Designing a nanobody against the RelE toxin

The target is the bacterial addiction module toxin RelE: MTYRVLLKKNASKQFASLSEKDQKRVLASLNELRVHPYAGKKLHGDLQGLWSIRVWPYRIIYTVEKKIVTVTVVSIGDRKNIYKKLKSYCSKCG

The starting nanobody, numbered sequentially along its chain: QVQLQESGGGLVQAGGSLRLSCAASGHISDISAFGWFRQAPGKEREFVGAINWDDGSTSYADSVKDRFTISRDNAKNTVYLEMNNLKPEDTAVYYCAASLIIGVFPRIPGLYTYWGQGTQVTVSS

Here is the predicted structure of the unmutated complex.
């Protein structure tokens, strides 16, 4: 079963800001999520409901909605900044 | 794997029209969107327009809006770029691209996994 992978507005902007080399590395990981949506690490606590997959030095933060067979990428960024922003933006996520 | 082949390029006078075709083959069931890009000599690759394969919705760069139309033929697995009222500044190599990922900003080339070889469009004064 193949999932649709959707990049939200902020994730698309973050993707666009990456170098061409890093965009290729991140795209490969996004394509992996189409087949293996649960390949990342499930997040807990304030970030419950989110998943994280690593493309060093970046993290890809996403949700999986099994009912509509969709992975939604919420954020792409380095580890130091990405979790702080998620806690400030999404009360349901955390 | 997906292969894309553009055709329909050529020389046309300003004010004229041209239709480009992009034939897709291979494992095309996973494609979420097709995009058209162009690159003039010495310039960066530029977004022209895109079509979402699920709902057929289209988006266009401002410079080509109302002059260019993207359409599709599902039976032939082919995407078209109909270019009207062509201008010398439309001269470029035109590329078809396909994405497995649905993005809010279809203009980002890095979201497209598959690319065609390109077809030259030249608009003379």
């Amino acid at each position: 079963m193949t999932y649709r992978v959707l990049l939200k507005k902020n994730a698309s902007k973050q993707f666009a800001s990456l170098s061409e080399k890093d965009q290729k590395r991140v795209l490969a990981s996004l394509n992996e999520l189409r087949v293996h949506p649960y390949a990342g690490k499930k997040l807990h606590g304030d970030l419950q409901g989110l998943w994280s997959i690593r493309v060093w030095p970046y993290r890809i933060i996403y949700t999986v909605e099994k009912k509509i067979v969709t992975v939604t990428v919420v954020s792409i960024g380095d580890r130091k900044n990405i979790y702080k922003k998620l806690k400030s933006y999404c009360s349901k996520c955390g | 794997q997906v292969q894309l082949q553009e055709s329909g390029g050529g020389l046309v006078q300003a004010g004229g029209s041209l239709r480009l075709s992009c034939a897709a083959s291979g494992h095309i069931s996973d494609i979420s969107a097709f995009g058209w890009f162009r690159q003039a000599p010495g310039k960066e690759r530029e977004f022209v327009g895109a079509i979402n394969w699920d709902d057929g919705s289209t988006s266009y760069a401002d410079s080509v809006k109302d002059r260019f139309t993207i359409s599709r033929d599902n039976a032939k697995n082919t995407v078209y770029l109909e270019m009207n009222n062509l201008k010398p500044e439309d001269t470029a190599v035109y590329y078809c691209a396909a994405s497995l990922i649905i993005g809010v900003f279809p203009r980002i080339p890095g979201l497209y996994t598959y690319w065609g070889q390109g077809t030259q469009v030249t608009v003379s004064s």

All structures and effects on binding here are a prediction model's presumably reasonable guesses, not measurements.

Trial 1: what do the CDR3 substitutions Ile101Val, Ile102Ala, Gly103Pro and Leu111Tyr do to the starting design, our first baseline? Ile101 touches the target's Val5, Leu30 and Arg34. Ile102 lies against RelE's Arg4 and Leu6 and forms backbone hydrogen bonds with Val5 and Leu7. Gly103 grazes Leu7 and Ser12, and Leu111 meets Phe15.

Result: The variant ranks far worse and cannot be placed reliably on RelE. Lost hydrophobic surface or a proline distorting the paired backbone could explain this, but no single substitution can be blamed.

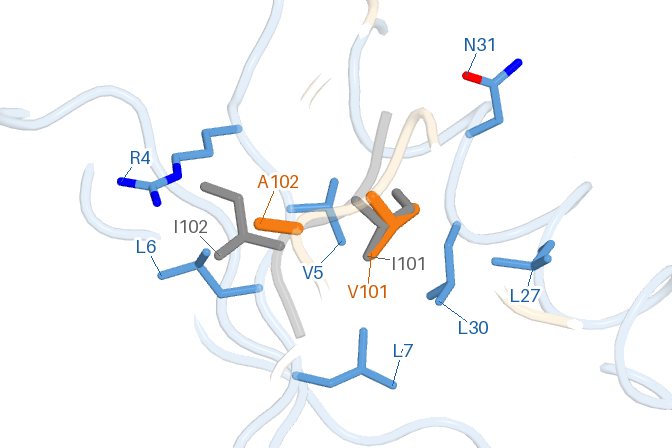
Ile101Val and Ile102Ala near RelE's Arg4 to Leu7, with old side chains gray, new ones orange and target residues blue. In every panel, a dashed line is a polar contact in that particular model; the description keeps to bonds found in a majority of the models.

Trial 2: how does Tyr112Met fare, at a CDR3 position that only brushes the target's Leu27?

Result: It ranks worse, with an uncertain binding position. So faint a contact explains little; the ring may instead support the nanobody's own loop.

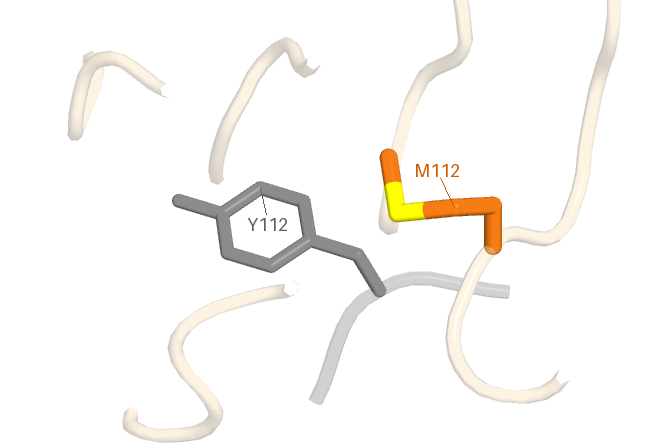
Tyr112Met, with no target residue close enough to draw.

Trial 3: what happens when Leu111Trp enlarges the side chain resting on RelE's Phe15?

Result: The ranking hardly moves, so Leu111 stays. Tryptophan keeps Phe15 and reaches the target's Leu7, while Ile101 trades RelE's Leu30 for Leu27 and Val104 leaves its Lys8. The gains and losses may simply cancel.

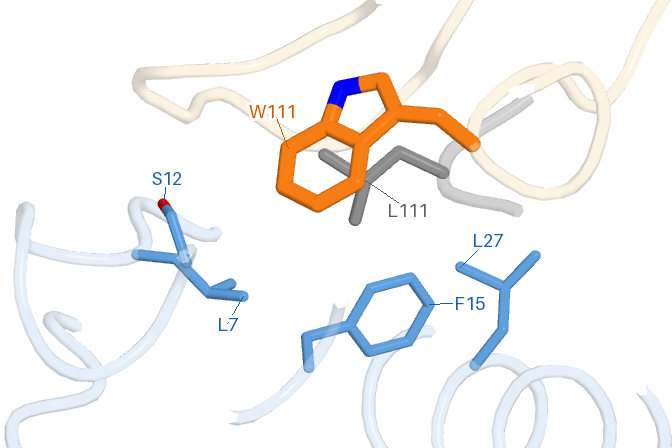
Leu111Trp among the target's Leu7, Ser12, Phe15 and Leu27.

Trial 4: what comes of Ile108Thr, where the CDR3 isoleucine sits against Phe15 and Ala16 on a target helix?

Result: This one is expected to help and becomes the baseline. Threonine touches the same residues, so the contacts offer no explanation, though a smaller side chain may fit more comfortably.

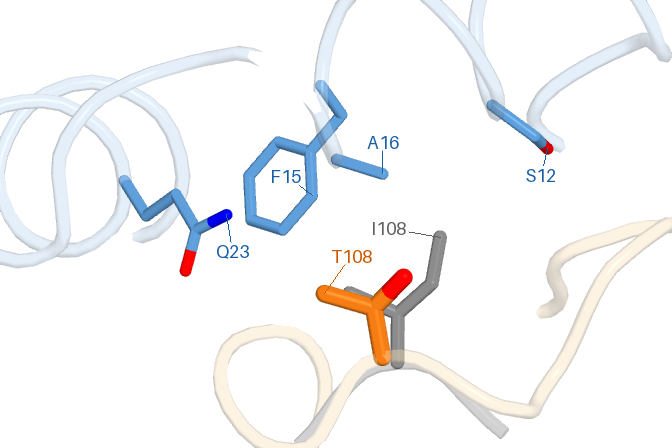
Ile108Thr beside RelE's Ser12, Phe15, Ala16 and Gln23.

Trial 5: how does Gly103Arg play out, given that the glycine only skims the target's Leu7 and Ser12?

Result: The design ranks worse. Arginine contacts Ser12, but neighboring Val104 loses its backbone hydrogen bond to RelE's Leu7 and its contacts with Lys8 and Lys9. A long, positive side chain probably sits poorly near those lysines, and the loop may need glycine's flexibility.

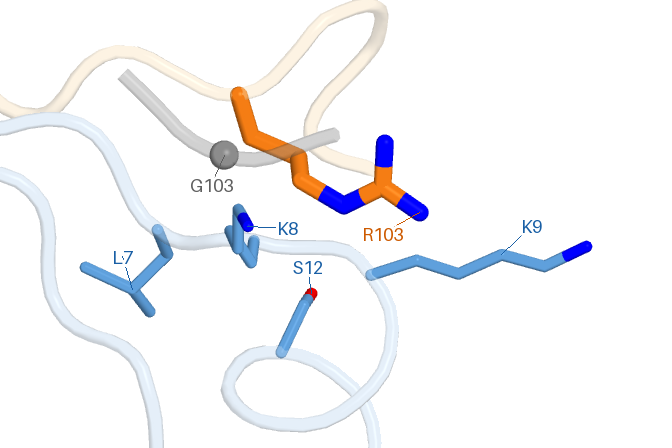
Gly103Arg near the target's Leu7, Lys8, Lys9 and Ser12.

Trial 6: what does Gly110Ala do at a CDR3 position lightly touching RelE's Phe15, Gln23 and Leu27?

Result: The added methyl group is expected to hurt. Alanine settles against Phe15 and Gln23, but Thr108 loses the target's Ala16, suggesting that even a small side chain nudges the loop out of place.

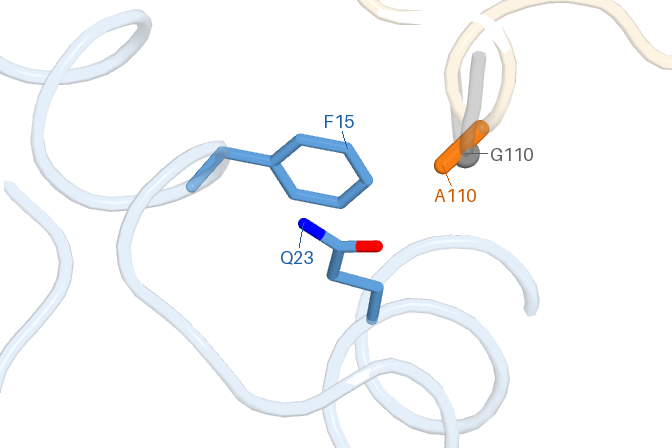
Gly110Ala next to RelE's Phe15 and Gln23.

Trial 7: what about Asp54Glu, Gly103Arg, Gly110Asp and Thr113Ser together? Asp54, in CDR2, forms a salt bridge with the target's Arg4. Gly103 lies loosely by RelE's Leu7 and Ser12, Gly110 by Phe15, Gln23 and Leu27, and Thr113 by Leu27 and Asn31.

Result: The combination ranks far worse, with no dependable placement. Replacing either glycine has already ranked worse, making them plausible suspects, but the other substitutions may contribute.

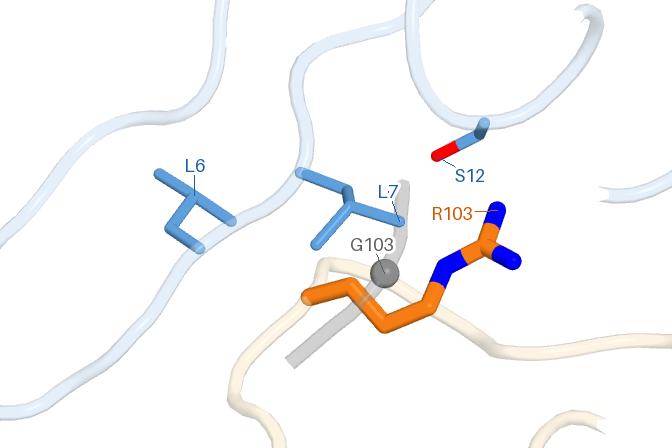
Gly103Arg, laid onto the baseline's pose, near the target's Leu6, Leu7 and Ser12.

Trial 8: what follows from Asp30Trp in CDR1, where the aspartate lies against RelE's Arg34 and forms a salt bridge with it?

Result: A large drop in rank follows, and the model cannot settle on a complex. Tryptophan removes the negative charge and adds considerable bulk, either of which could spoil the pairing.

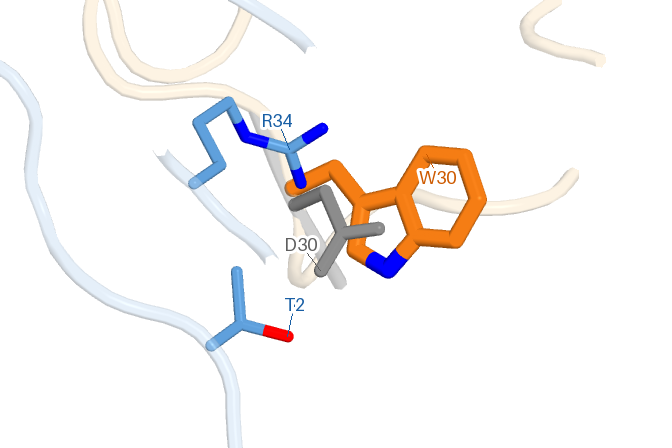
Asp30Trp, laid onto the baseline's pose, by the target's Thr2 and Arg34.

Trial 9: does Thr108Val change anything where threonine meets the target's Phe15 and Ala16?

Result: The two rank about level, and threonine stays. Valine has a similar shape and makes the same contacts, so size probably matters more here than the hydroxyl group.

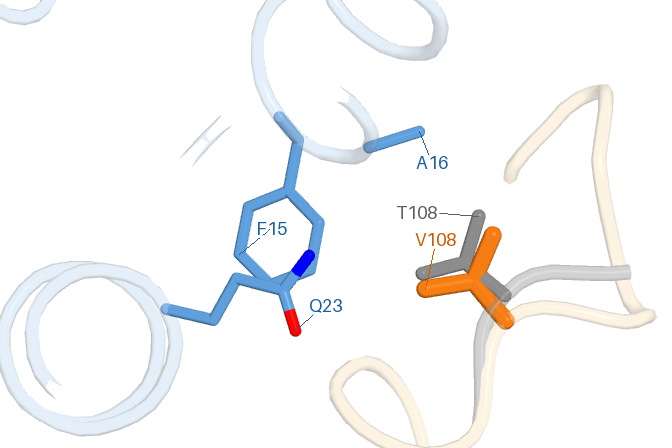
Thr108Val alongside RelE's Phe15, Ala16 and Gln23.

Trial 10: how does Phe105Ile fare, replacing a CDR3 ring that lies across the target's Lys9, Ser12 and Lys13?

Result: It ranks far worse and yields no trustworthy binding position. A flat ring can cover the hydrocarbon stems of lysines, which the shorter, branched isoleucine probably does less well.

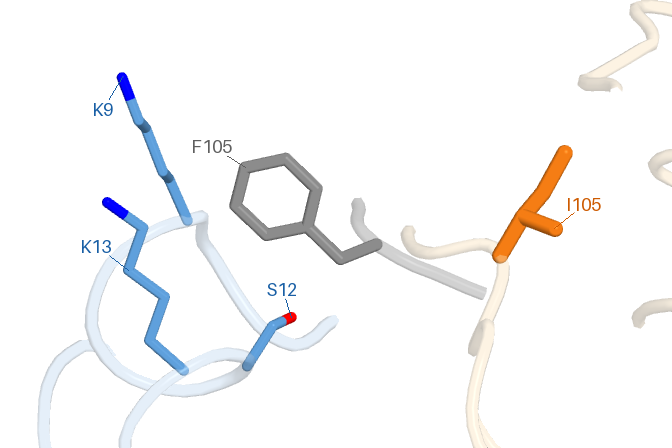
Phe105Ile, laid onto the baseline's pose, near RelE's Lys9, Ser12 and Lys13.

Trial 11: what does Leu100Trp do at a CDR3 position whose leucine touches only the target's Arg34?

Result: The variant ranks better and takes over as baseline. Tryptophan spreads across RelE's Val5, Leu27, Leu30, Asn31 and Arg34. Ile101 gives up Leu30 and Arg34 while gaining Leu27, and Val104 loses its backbone hydrogen bond to the target's Leu7. Covering this largely hydrophobic patch apparently outweighs those losses.

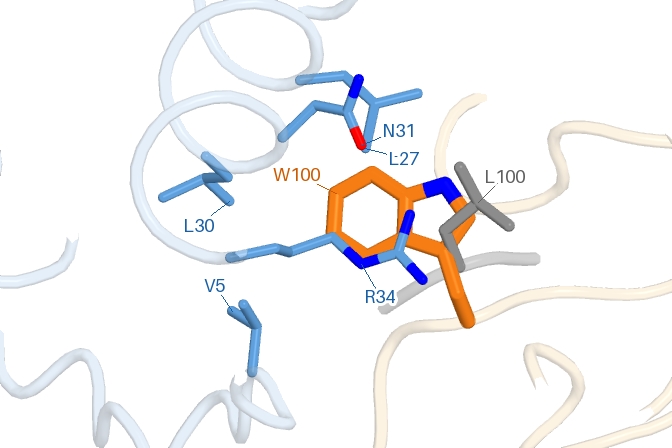
Leu100Trp against the target's Val5, Leu27, Leu30, Asn31 and Arg34.

Trial 12: what is the combined effect of Trp100Ala, Ile102Val and Gly110Phe? Trp100 covers that patch, Ile102 runs along RelE's Arg4 to Leu7 strand, and Gly110 sits loosely near its Phe15, Gln23 and Leu27.

Result: Together they rank far worse. The nanobody shifts, with Phe110 meeting the target's Glu20, Gln23, Lys24 and Leu27. Ala100 retains only its Arg34 contact and adds a backbone hydrogen bond to Val5, while Val102 preserves the strand contacts. Lost bulk at 100 and added bulk at 110 are both plausible causes.

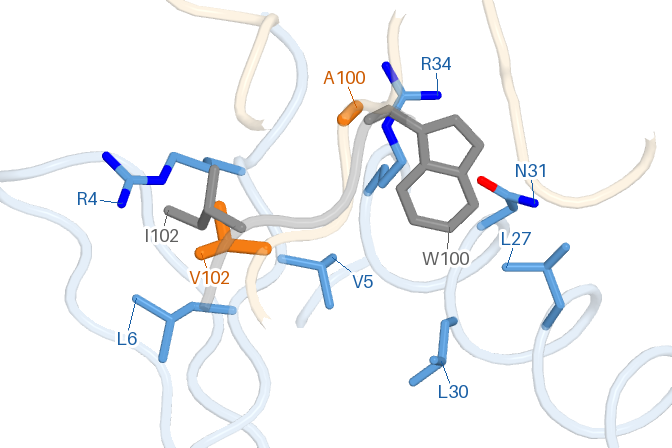
Ile102Val and Trp100Ala near RelE's Arg4, Val5, Leu6, Leu30 and Arg34.

Trial 13: how does Thr108Trp turn out at the spot facing the target's Phe15 and Ala16?

Result: It is expected to hurt badly. Tryptophan leaves both residues for RelE's Gln23, and Trp100 loses its contact with Leu27. The ring seems too large for a site that accommodates threonine or valine.

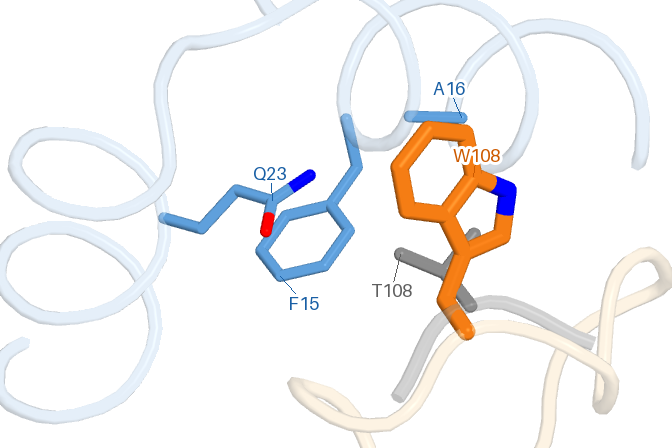
Thr108Trp near the target's Phe15, Ala16 and Gln23.

Trial 14: what about Ser99Thr, at a CDR3 position with no consistent contact with RelE?

Result: It ranks better and is carried forward. Thr99 also stays clear of the target, but Thr113 now rests against RelE's Leu27. The effect is presumably indirect, perhaps through the shape of the loop's base.

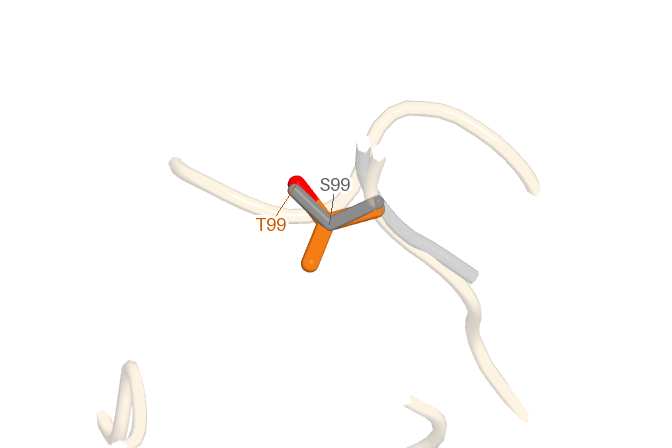
Ser99Thr, with no target residue near enough to show.

Trial 15: what happens with Trp100Leu, Pro109Lys and Thr113Gly? Trp100 covers the patch around the target's Leu30, Pro109 has no lasting contact, and Thr113 touches RelE's Leu27.

Result: The trio ranks better, giving a new baseline. Lys109 forms a salt bridge with the target's Glu20. Leu100 touches only Arg34, but Ile101 regains RelE's Val5 and Leu30, and the nanobody's Asp30 closes in on Arg34. Gly113 only grazes Leu27, and Leu111 leaves Phe15. The new charge pair and Ile101 filling in for tryptophan may both help, though neither is isolated.

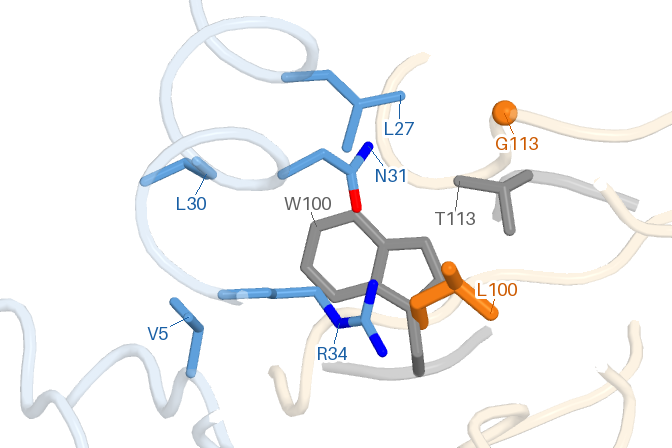
Trp100Leu and Thr113Gly by RelE's Val5, Leu27, Leu30, Asn31 and Arg34.

Trial 16: how do Ser32Val, Leu100Met, Ile102Glu and Arg107Tyr fare together? Ser32 in CDR1 and Arg107 in CDR3 have no regular target contacts. Leu100 touches RelE's Arg34, while Ile102 lies against its Arg4 and Leu6, hydrogen bonding to the backbone of Val5 and Leu7.

Result: This set ranks better and is adopted. Glu102 keeps those strand contacts and adds a salt bridge with Arg4. Met100 stays on Arg34, Ile101 trades the target's Leu7 for Leu27, and Val32 and Tyr107 make no steady contacts. The salt bridge is an appealing explanation, but the credit belongs to the whole set.

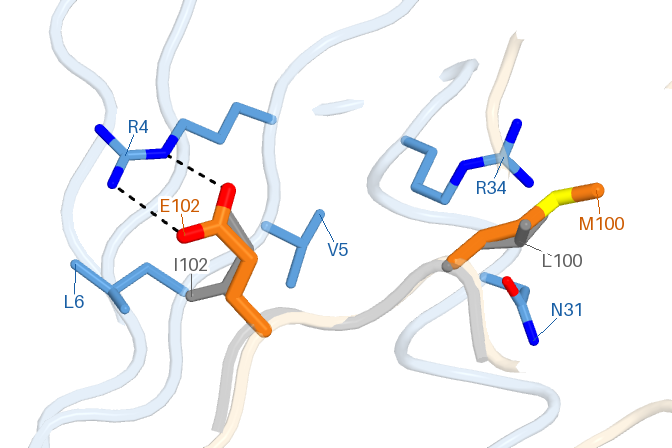
Ile102Glu and Leu100Met near the target's Arg4, Val5, Leu6, Asn31 and Arg34.

Trial 17: what do Asp30Ser, Met100Asp, Ile101Val and Glu102Ala do? Asp30 and Glu102 form salt bridges with RelE's Arg34 and Arg4, respectively. Met100 touches Arg34, and Ile101 spans the target's Val5, Leu27, Leu30, Asn31 and Arg34.

Result: The variant ranks far worse, so the baseline stands. Ser30 keeps only a hydrogen bond to Arg34, with Asp100 taking over the salt bridge. Val101 no longer reaches Asn31 or Arg34, and Ala102 loses Arg4 while keeping its backbone bonds. The replacement charge pair apparently cannot offset the combined losses.

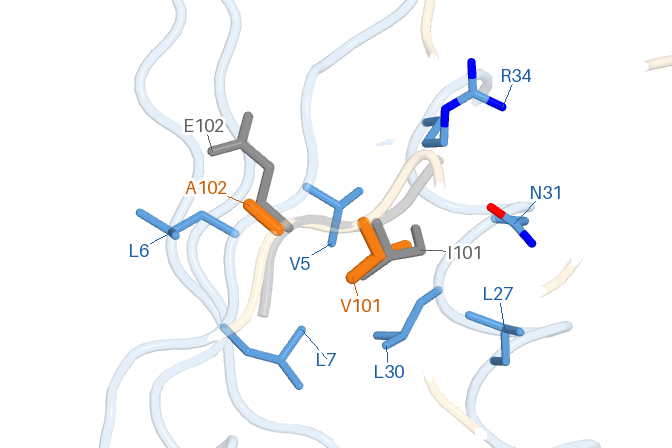
Ile101Val and Glu102Ala near RelE's Val5, Leu6, Leu7, Leu27 and Leu30.

The best design is the one from trial 16, which ranks far better than the start and has a confidently predicted interface. It carries Ser32Val, Ser99Thr, Leu100Met, Ile102Glu, Arg107Tyr, Ile108Thr, Pro109Lys and Thr113Gly.

Its sequence is: QVQLQESGGGLVQAGGSLRLSCAASGHISDIVAFGWFRQAPGKEREFVGAINWDDGSTSYADSVKDRFTISRDNAKNTVYLEMNNLKPEDTAVYYCAATMIEGVFPYTKGLYGYWGQGTQVTVSS

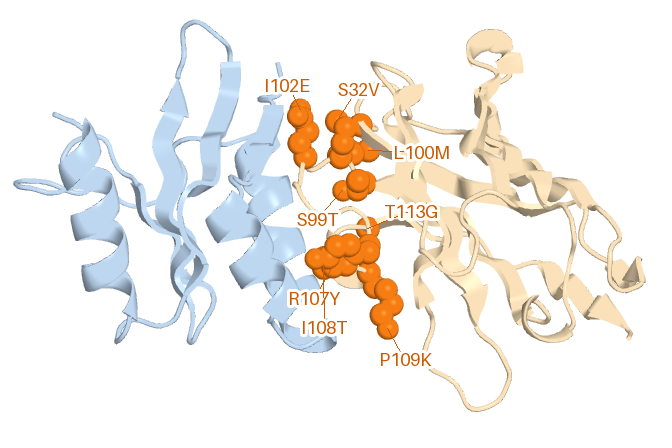
The final complex, with RelE pale blue, the nanobody pale orange and side chains that differ from the start as orange spheres.

So what does RelE want from a binder? The predictions favor a CDR3 that pairs its backbone at position 102 with the target's Val5 and Leu7 and covers the patch around Val5, Leu27 and Leu30 with a sizable hydrophobic side chain, either Ile101 or Trp100. They also favor an aromatic ring at 105 against RelE's Ser12 and Lys13, and a compact threonine or valine at 108 against its Phe15 and Ala16.

Around that core, the best design matches charges: the nanobody's Asp30 with the target's Arg34, Glu102 with Arg4, and Lys109 with Glu20, although the last two arise only alongside other substitutions. Threonine at 99 appears to help indirectly.

The predictions argue against replacing the nanobody's Gly103 or Gly110, putting tryptophan at 30 or 108, or giving up the rings at 105 and 112. Shrinking 101 and 102 together also looks risky, though it is only tried in larger combinations.